Antibody recognition of a DUF3303 domain-containing protein: substitutions at the interface

Target, a DUF3303 domain-containing protein from Alphaproteobacteria (possibly one domain of it): MLYHLKYVLYDDKKLAAQEYYKNMTQEERDGEFPEGVTKIARVHNSASGYGYVIVDAESHEKLHGFMMSWAPMCTFPQVEAMIDDEGLLKVI
Starting binder, the variable heavy and light chains of an antibody: VH: EVQLVQSGAEVKKPGESLKISCKGSGYNFGRYWIGWVRQMPGKGLEWMGIIHPYFDYARYSPSFQGQVTISADKSISTAYLQWSSLKASDTAMYYCARHDHPPGRWEMDIWGQGTMVTVSS VL: DIQMTQSPSTLSASVGDRVTITCRASQSDSDYLAWYQQRPGKAPKLLIYKASTLQSGVPSRFSGSGSGTEFTLTISSLQPDDFATYYCQHISISSFGYTFGQGTKVEIK

Residues are numbered sequentially along each chain. All structures here are computed models, and every verdict on binding is likewise a computed prediction, not a measurement.

The site on the target combines helical residues, from A16 to G31 and from E61 to A71, with loop residues such as K13, T25, P34, E35, P72 and M73. It offers two kinds of surface: an acidic one, with E19, E27, E28, D30 and E61, and a largely nonpolar one around A16, A17, M68, A71, P72 and M73. In the starting model, heavy-chain W33, Y54, F55 and Y57 cover much of the nonpolar surface, while heavy-chain R31 pairs with target E28 and light-chain K50 with target E35. Below, "the parent" means the best design so far.

1. The substitutions are N to R at heavy-chain position 28, P to L at heavy-chain position 102 and S to T at light-chain position 30. For binding to the target, the combination is predicted to be beneficial, so all three carry forward. Heavy-chain N28 has no steady contact, whereas R28 hydrogen-bonds to the backbone of target N23, lies against T25 and E28, and forms a salt bridge with E28. L102 still rests on E28, as P102 does, and light-chain T30 touches nothing steadily. The new positive charge beside an acidic residue is a likely contributor, though the three effects are not separated.

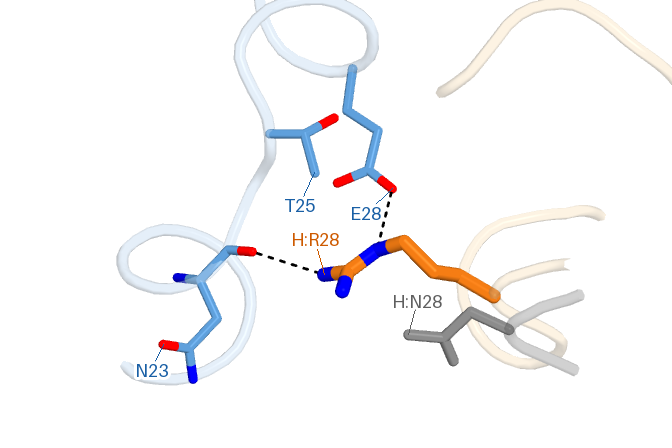
Heavy-chain N28R, with the old side chain in gray, the new one in orange and target residues N23, T25 and E28 in blue. Each close-up shows one of several predicted models, with close polar atoms joined by dashes; a bond that most other predictions lack is treated as absent in the text.

2. It is the variant with Y to T at heavy-chain position 54, F to L at heavy-chain position 55 and K to R at light-chain position 50 that is assessed here, and its binding is predicted to be far weaker than the parent's. The parent stays. There, Y54 covers target A16 and Y20, F55 reaches A16, A17, Y20, P72 and M73, and light-chain K50 pairs with E35. The variant's model is too uncertain for its new contacts to be read. Losing two aromatic side chains from a largely nonpolar surface may be costly, but no single substitution can be blamed.

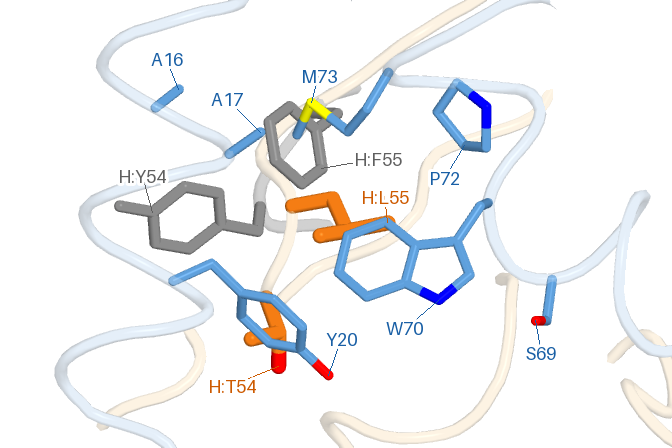
Heavy-chain F55L and Y54T, shown with target residues A16, A17, Y20, S69, W70, P72 and M73.

3. Next comes the variant with L to P at heavy-chain position 102, D to I at light-chain position 29 and S to D at light-chain position 94. Verdict: an impaired binder, by prediction, and the parent is kept. Heavy-chain L102 rests on target E28, while P102 only grazes G31. Light-chain D29 sits near E61, a like charge, and I29 makes no steady contact. Light-chain D94 stays against H64, as S94 does. The weaker contact at heavy-chain position 102 may matter, but the trial does not isolate it.

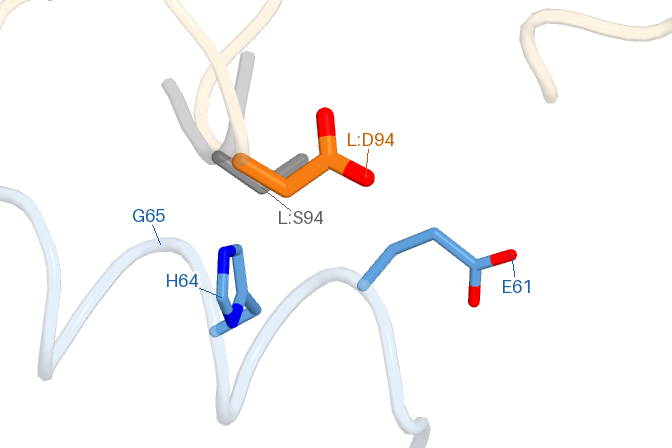
Light-chain S94D, shown with target residues E61, H64 and G65.

4. If R to T at heavy-chain position 31 and K to G at light-chain position 50 are engineered in together, the target is expected to find the binder a looser partner than the parent, which remains in place. Heavy-chain R31 hydrogen-bonds to the backbone of target Y20 and lies against Y20 and E28; T31 keeps both neighbors and hydrogen-bonds to E28. Light-chain K50 has a salt bridge with E35, and G50 has no steady contact. Since glycine has no side chain to replace that charge pairing, its loss is a plausible cause, though the pair is untested separately.

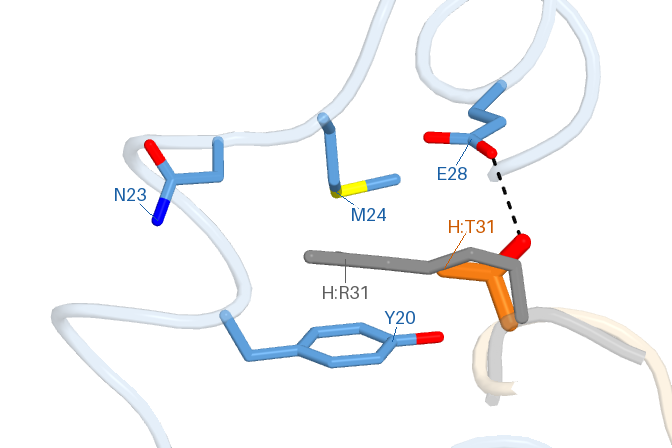
Heavy-chain R31T, shown with target residues Y20, N23, M24 and E28.

5. Modelling Y to L at heavy-chain position 54, alone, suggests poorer binding to the target than the parent's, and the substitution is dropped. Y54 lies against target A16 and Y20; L54 keeps Y20 but loses A16. Elsewhere, heavy-chain R31 gains a salt bridge with E28, yet R28 no longer rests on T25 or E28. The likely reason is that leucine, smaller and not aromatic, covers this surface less well than tyrosine.

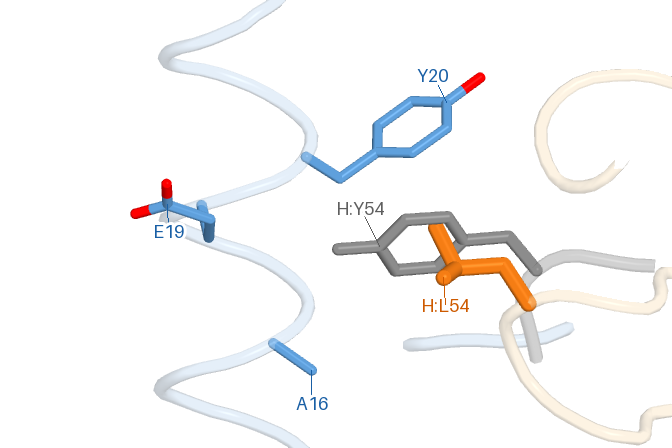
Heavy-chain Y54L, shown with target residues A16, E19 and Y20.

6. The substitutions are P to K at heavy-chain position 103 and S to D at light-chain position 94. For binding to the target, the pair is predicted to be beneficial, and both join the parent. Heavy-chain P103 rests on target E32 and W70; K103 gives up those contacts for backbone-to-backbone hydrogen bonds with G31 and E35. Light-chain D94 stays against H64 and also meets E61, a like charge. Proline's backbone is less able to hydrogen-bond than lysine's, which may favor K103, but the two contributions remain unseparated.

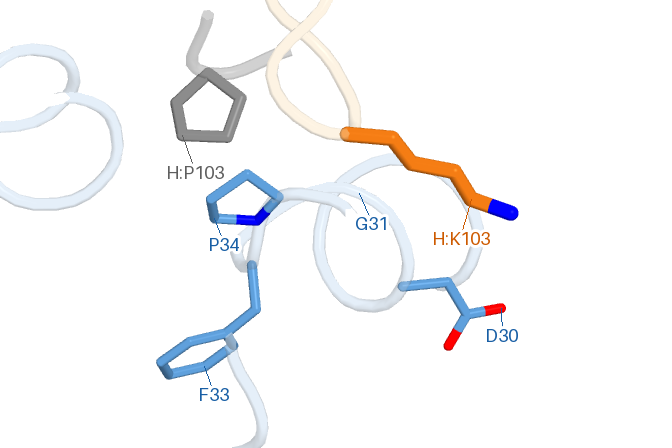
Heavy-chain P103K, shown with target residues D30, G31, F33 and P34.

7. It is the variant with Y to F at heavy-chain position 54, Y to D at heavy-chain position 57 and I to V at light-chain position 93 that is assessed here, and its binding is predicted to be far weaker than the parent's. None is kept. F54 holds target A16 and Y20 and adds E19. D57 keeps P72 but loses A71. Light-chain I93 touches E61 and K62 and shares a backbone hydrogen bond with G65; V93 rests on M68 instead. A charged residue beside nonpolar A71 and P72 looks unfavorable, though three changes are mixed here.

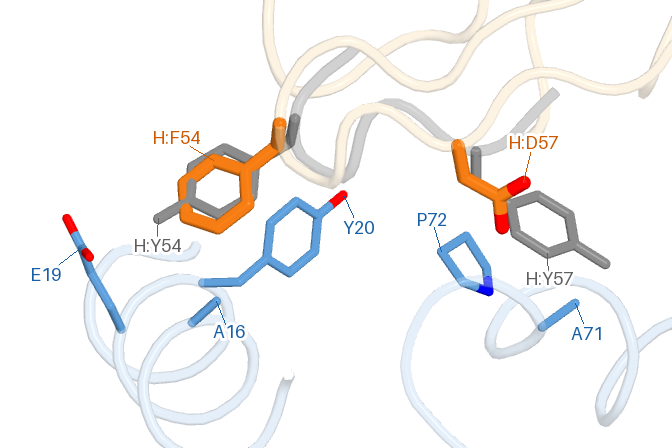
Heavy-chain Y54F and Y57D, shown with target residues A16, E19, Y20, A71 and P72.

8. Next comes the variant with R to Y at heavy-chain position 28, Y to V at heavy-chain position 54 and I to T at light-chain position 93. Verdict: a badly impaired binder, by prediction, so the parent stands. In the parent, R28 bonds to the backbone of target N23 and pairs with E28, Y54 covers A16 and Y20, and light-chain I93 meets E61, K62 and G65. The variant's model is not reliable enough to show what replaces these. Tyrosine cannot supply arginine's positive charge opposite E28, one possible factor among three.

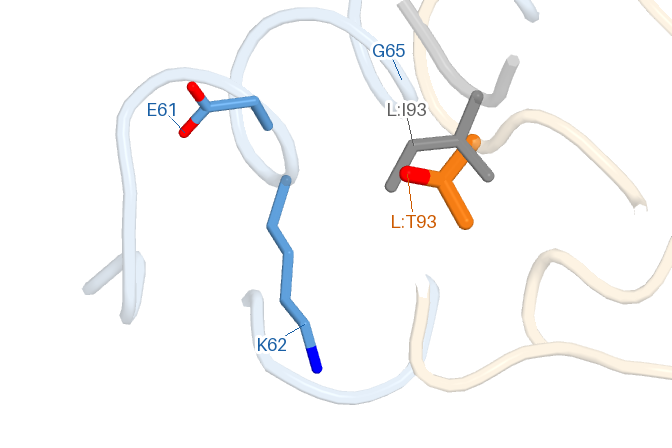
Light-chain I93T, shown with target residues E61, K62 and G65.

9. If W to F at heavy-chain position 33 and Y to F at heavy-chain position 54 are engineered in together, the target is expected to find the binder a far looser partner than the parent, which is retained. F33 still touches target P72, and F54 still covers A16 and Y20, adding E19. Farther off, heavy-chain K103 loses its backbone hydrogen bond with E35. The contacts at the two changed positions do not explain so large a drop, nor show which substitution causes it.

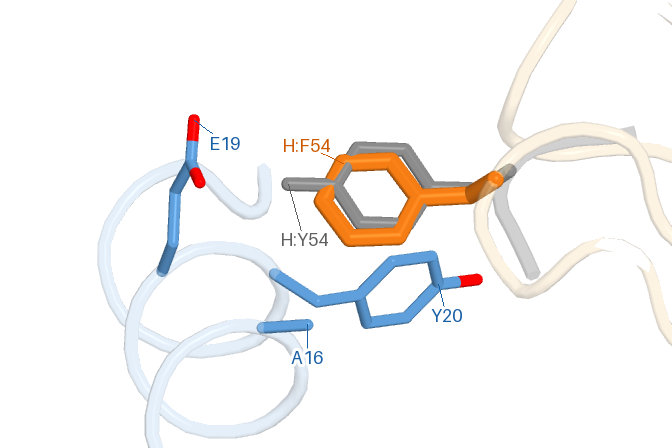
Heavy-chain Y54F, shown with target residues A16, E19 and Y20.

10. Modelling W to F at heavy-chain position 33, alone, suggests far poorer binding to the target than the parent's, and W33 stays. Both side chains rest on target P72. With F33, though, heavy-chain L102 leaves G31, K103 loses its backbone hydrogen bond with E35, and light-chain I93 leaves K62. Phenylalanine is smaller than tryptophan, so a poorer fit at this position may be felt across the interface.

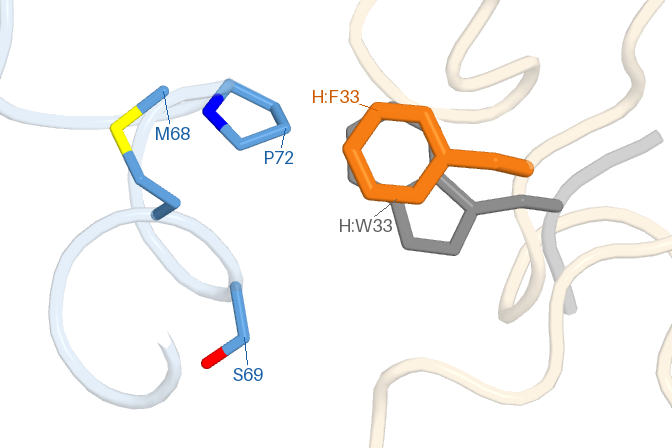
Heavy-chain W33F, shown with target residues M68, S69 and P72.

11. The substitution is Y to D at heavy-chain position 57, alone. For binding to the target, it is predicted to be very harmful, and the parent is unchanged. Y57 lies against target A71 and P72; D57 keeps only P72. Heavy-chain Y54 gains a hydrogen bond to the backbone of A16, but K103 loses its bond with E35. The likely reason is that a small, charged side chain suits this nonpolar spot poorly.

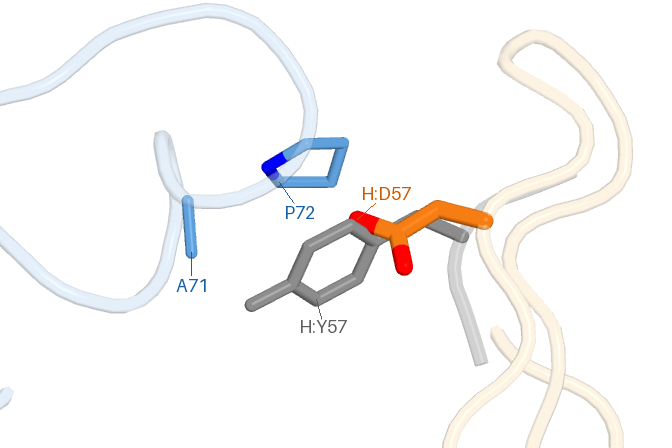
Heavy-chain Y57D, shown with target residues A71 and P72.

12. It is the variant with R to G at heavy-chain position 31, alone, that is assessed here, and its binding is predicted to be stronger than the parent's. G31 therefore carries forward. Heavy-chain R31 hydrogen-bonds to the backbone of target Y20 and lies against Y20 and E28, whereas G31 only brushes them. Neighboring R28 now makes the bond to Y20's backbone and rests on Y20, and heavy-chain Y32 reaches E28. Removing one of two nearby positive charges may let R28 settle better.

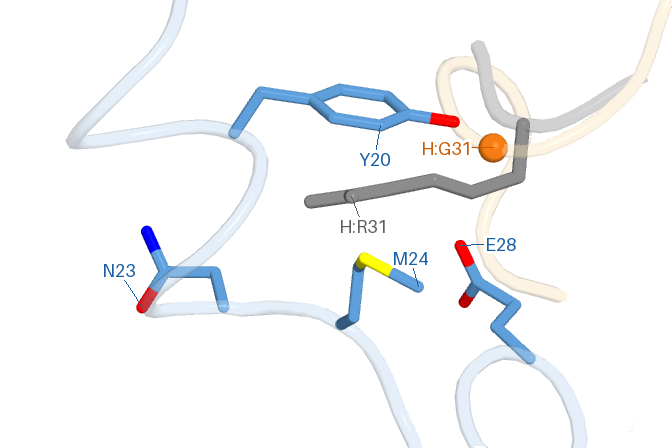
Heavy-chain R31G, shown with target residues Y20, N23, M24 and E28.

13. Next comes the variant with Y to A at heavy-chain position 57, L to K at heavy-chain position 102 and K to T at light-chain position 50. Verdict: a badly impaired binder, by prediction, and the parent remains. A57 keeps target P72 but loses A71. L102 touches E27, E28 and G31, while K102 holds only G31. Light-chain T50 lacks the salt bridge K50 makes with E35. Contact shrinks at all three positions, so the loss is plausible but cannot be apportioned.

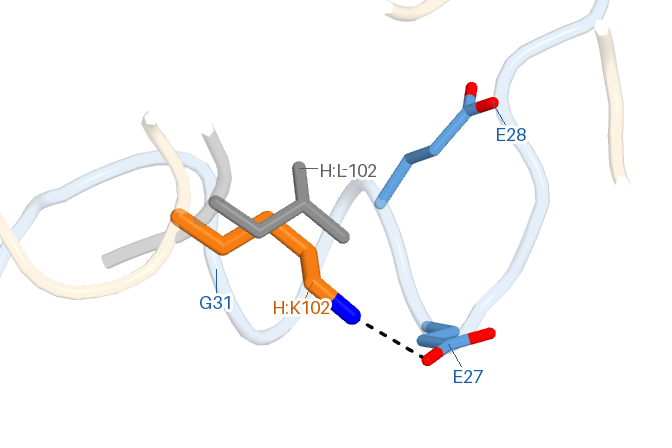
Heavy-chain L102K, shown with target residues E27, E28 and G31.

14. If G to V at heavy-chain position 30, W to V at heavy-chain position 106 and I to R at light-chain position 93 are engineered in together, the target is expected to find the binder a far looser partner than the parent, which stays. V30 gains a backbone hydrogen bond to target Y20, but heavy-chain R28 loses its bonds to the backbones of Y20 and N23. W106 rests on M68 and S69; V106 has no steady contact. Light-chain R93 leaves E61 for P34. Valine's smaller size may explain the gap at position 106, but not necessarily the whole result.

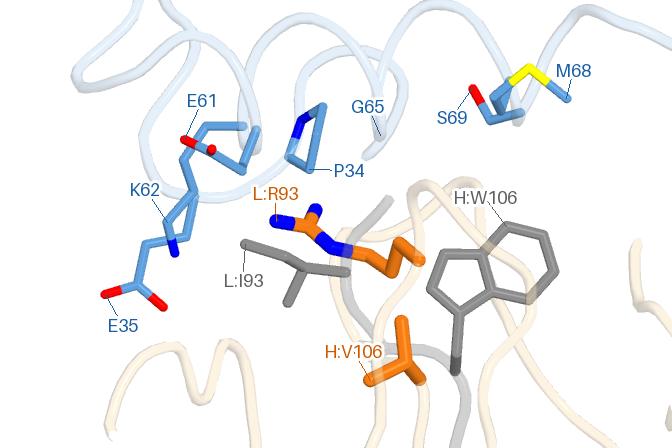
Light-chain I93R and heavy-chain W106V, shown with target residues P34, E35, E61, K62, G65, M68 and S69.

15. Modelling G to R at heavy-chain position 31, L to P at heavy-chain position 102 and K to P at heavy-chain position 103 suggests far poorer binding to the target than the parent's, so none is adopted. R31 regains its bond to the backbone of target Y20 and a salt bridge with E28, but R28 gives up its own contacts with Y20. P102 merely grazes G31. P103 rests on E32, S69 and W70 without K103's backbone hydrogen bonds to G31 and E35. Losing those bonds may weigh more than the contacts gained, though the three changes are inseparable.

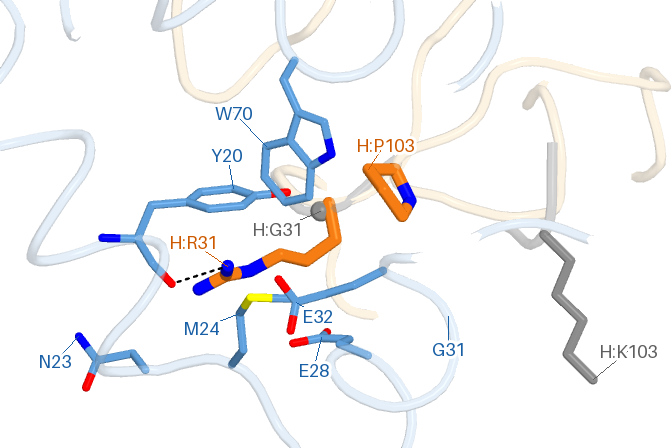
Heavy-chain K103P and G31R, shown with target residues Y20, N23, M24, E28, G31, E32 and W70.

The best design overall is the one from trial 12, predicted to bind far better than the starting binder. It carries heavy-chain R28, G31, L102 and K103 with light-chain T30 and D94.

Best design, heavy and light chains: VH: EVQLVQSGAEVKKPGESLKISCKGSGYRFGGYWIGWVRQMPGKGLEWMGIIHPYFDYARYSPSFQGQVTISADKSISTAYLQWSSLKASDTAMYYCARHDHLKGRWEMDIWGQGTMVTVSS VL: DIQMTQSPSTLSASVGDRVTITCRASQSDTDYLAWYQQRPGKAPKLLIYKASTLQSGVPSRFSGSGSGTEFTLTISSLQPDDFATYYCQHISIDSFGYTFGQGTKVEIK

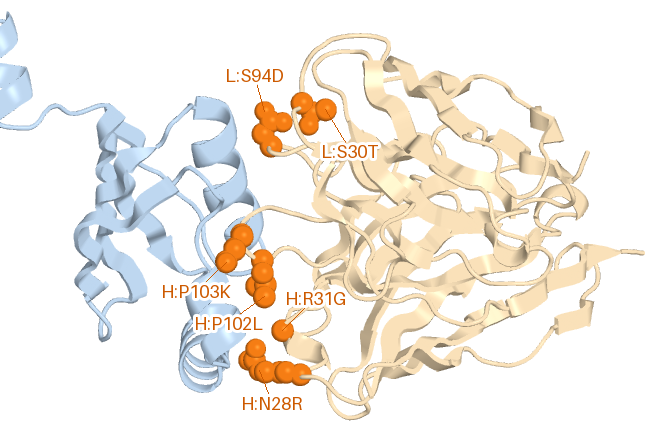
The whole final complex, with the target in pale blue, the binder in pale orange and the side chains that differ from the start as orange spheres.

What does this target want from a binder? The predictions favor large aromatic side chains on its nonpolar surface. The clearest evidence is at heavy-chain positions 33, 54 and 57, where W to F, Y to L and Y to D each weaken predicted binding alone. Whether F would serve at position 54 is unresolved, since it appears only beside other substitutions. Heavy-chain F55 and W106 seem worth keeping, on thinner evidence from combined changes.

Near target E28, the predictions favor one well-placed positive charge, heavy-chain R28, with a small G31 beside it. At heavy-chain positions 102 and 103, L and K appear in the best design, and returning to proline occurs only in losing combinations. Light-chain K50, opposite E35, and I93 are also best left alone for now: every replacement tried falls in a losing combination. Light-chain D94 appears in both a winning and a losing combination, so its own value stays open.

What to avoid, then, is trimming the aromatic residues, placing a negative charge against A71 and P72, or giving up the lysine opposite E35 without a test of that change alone.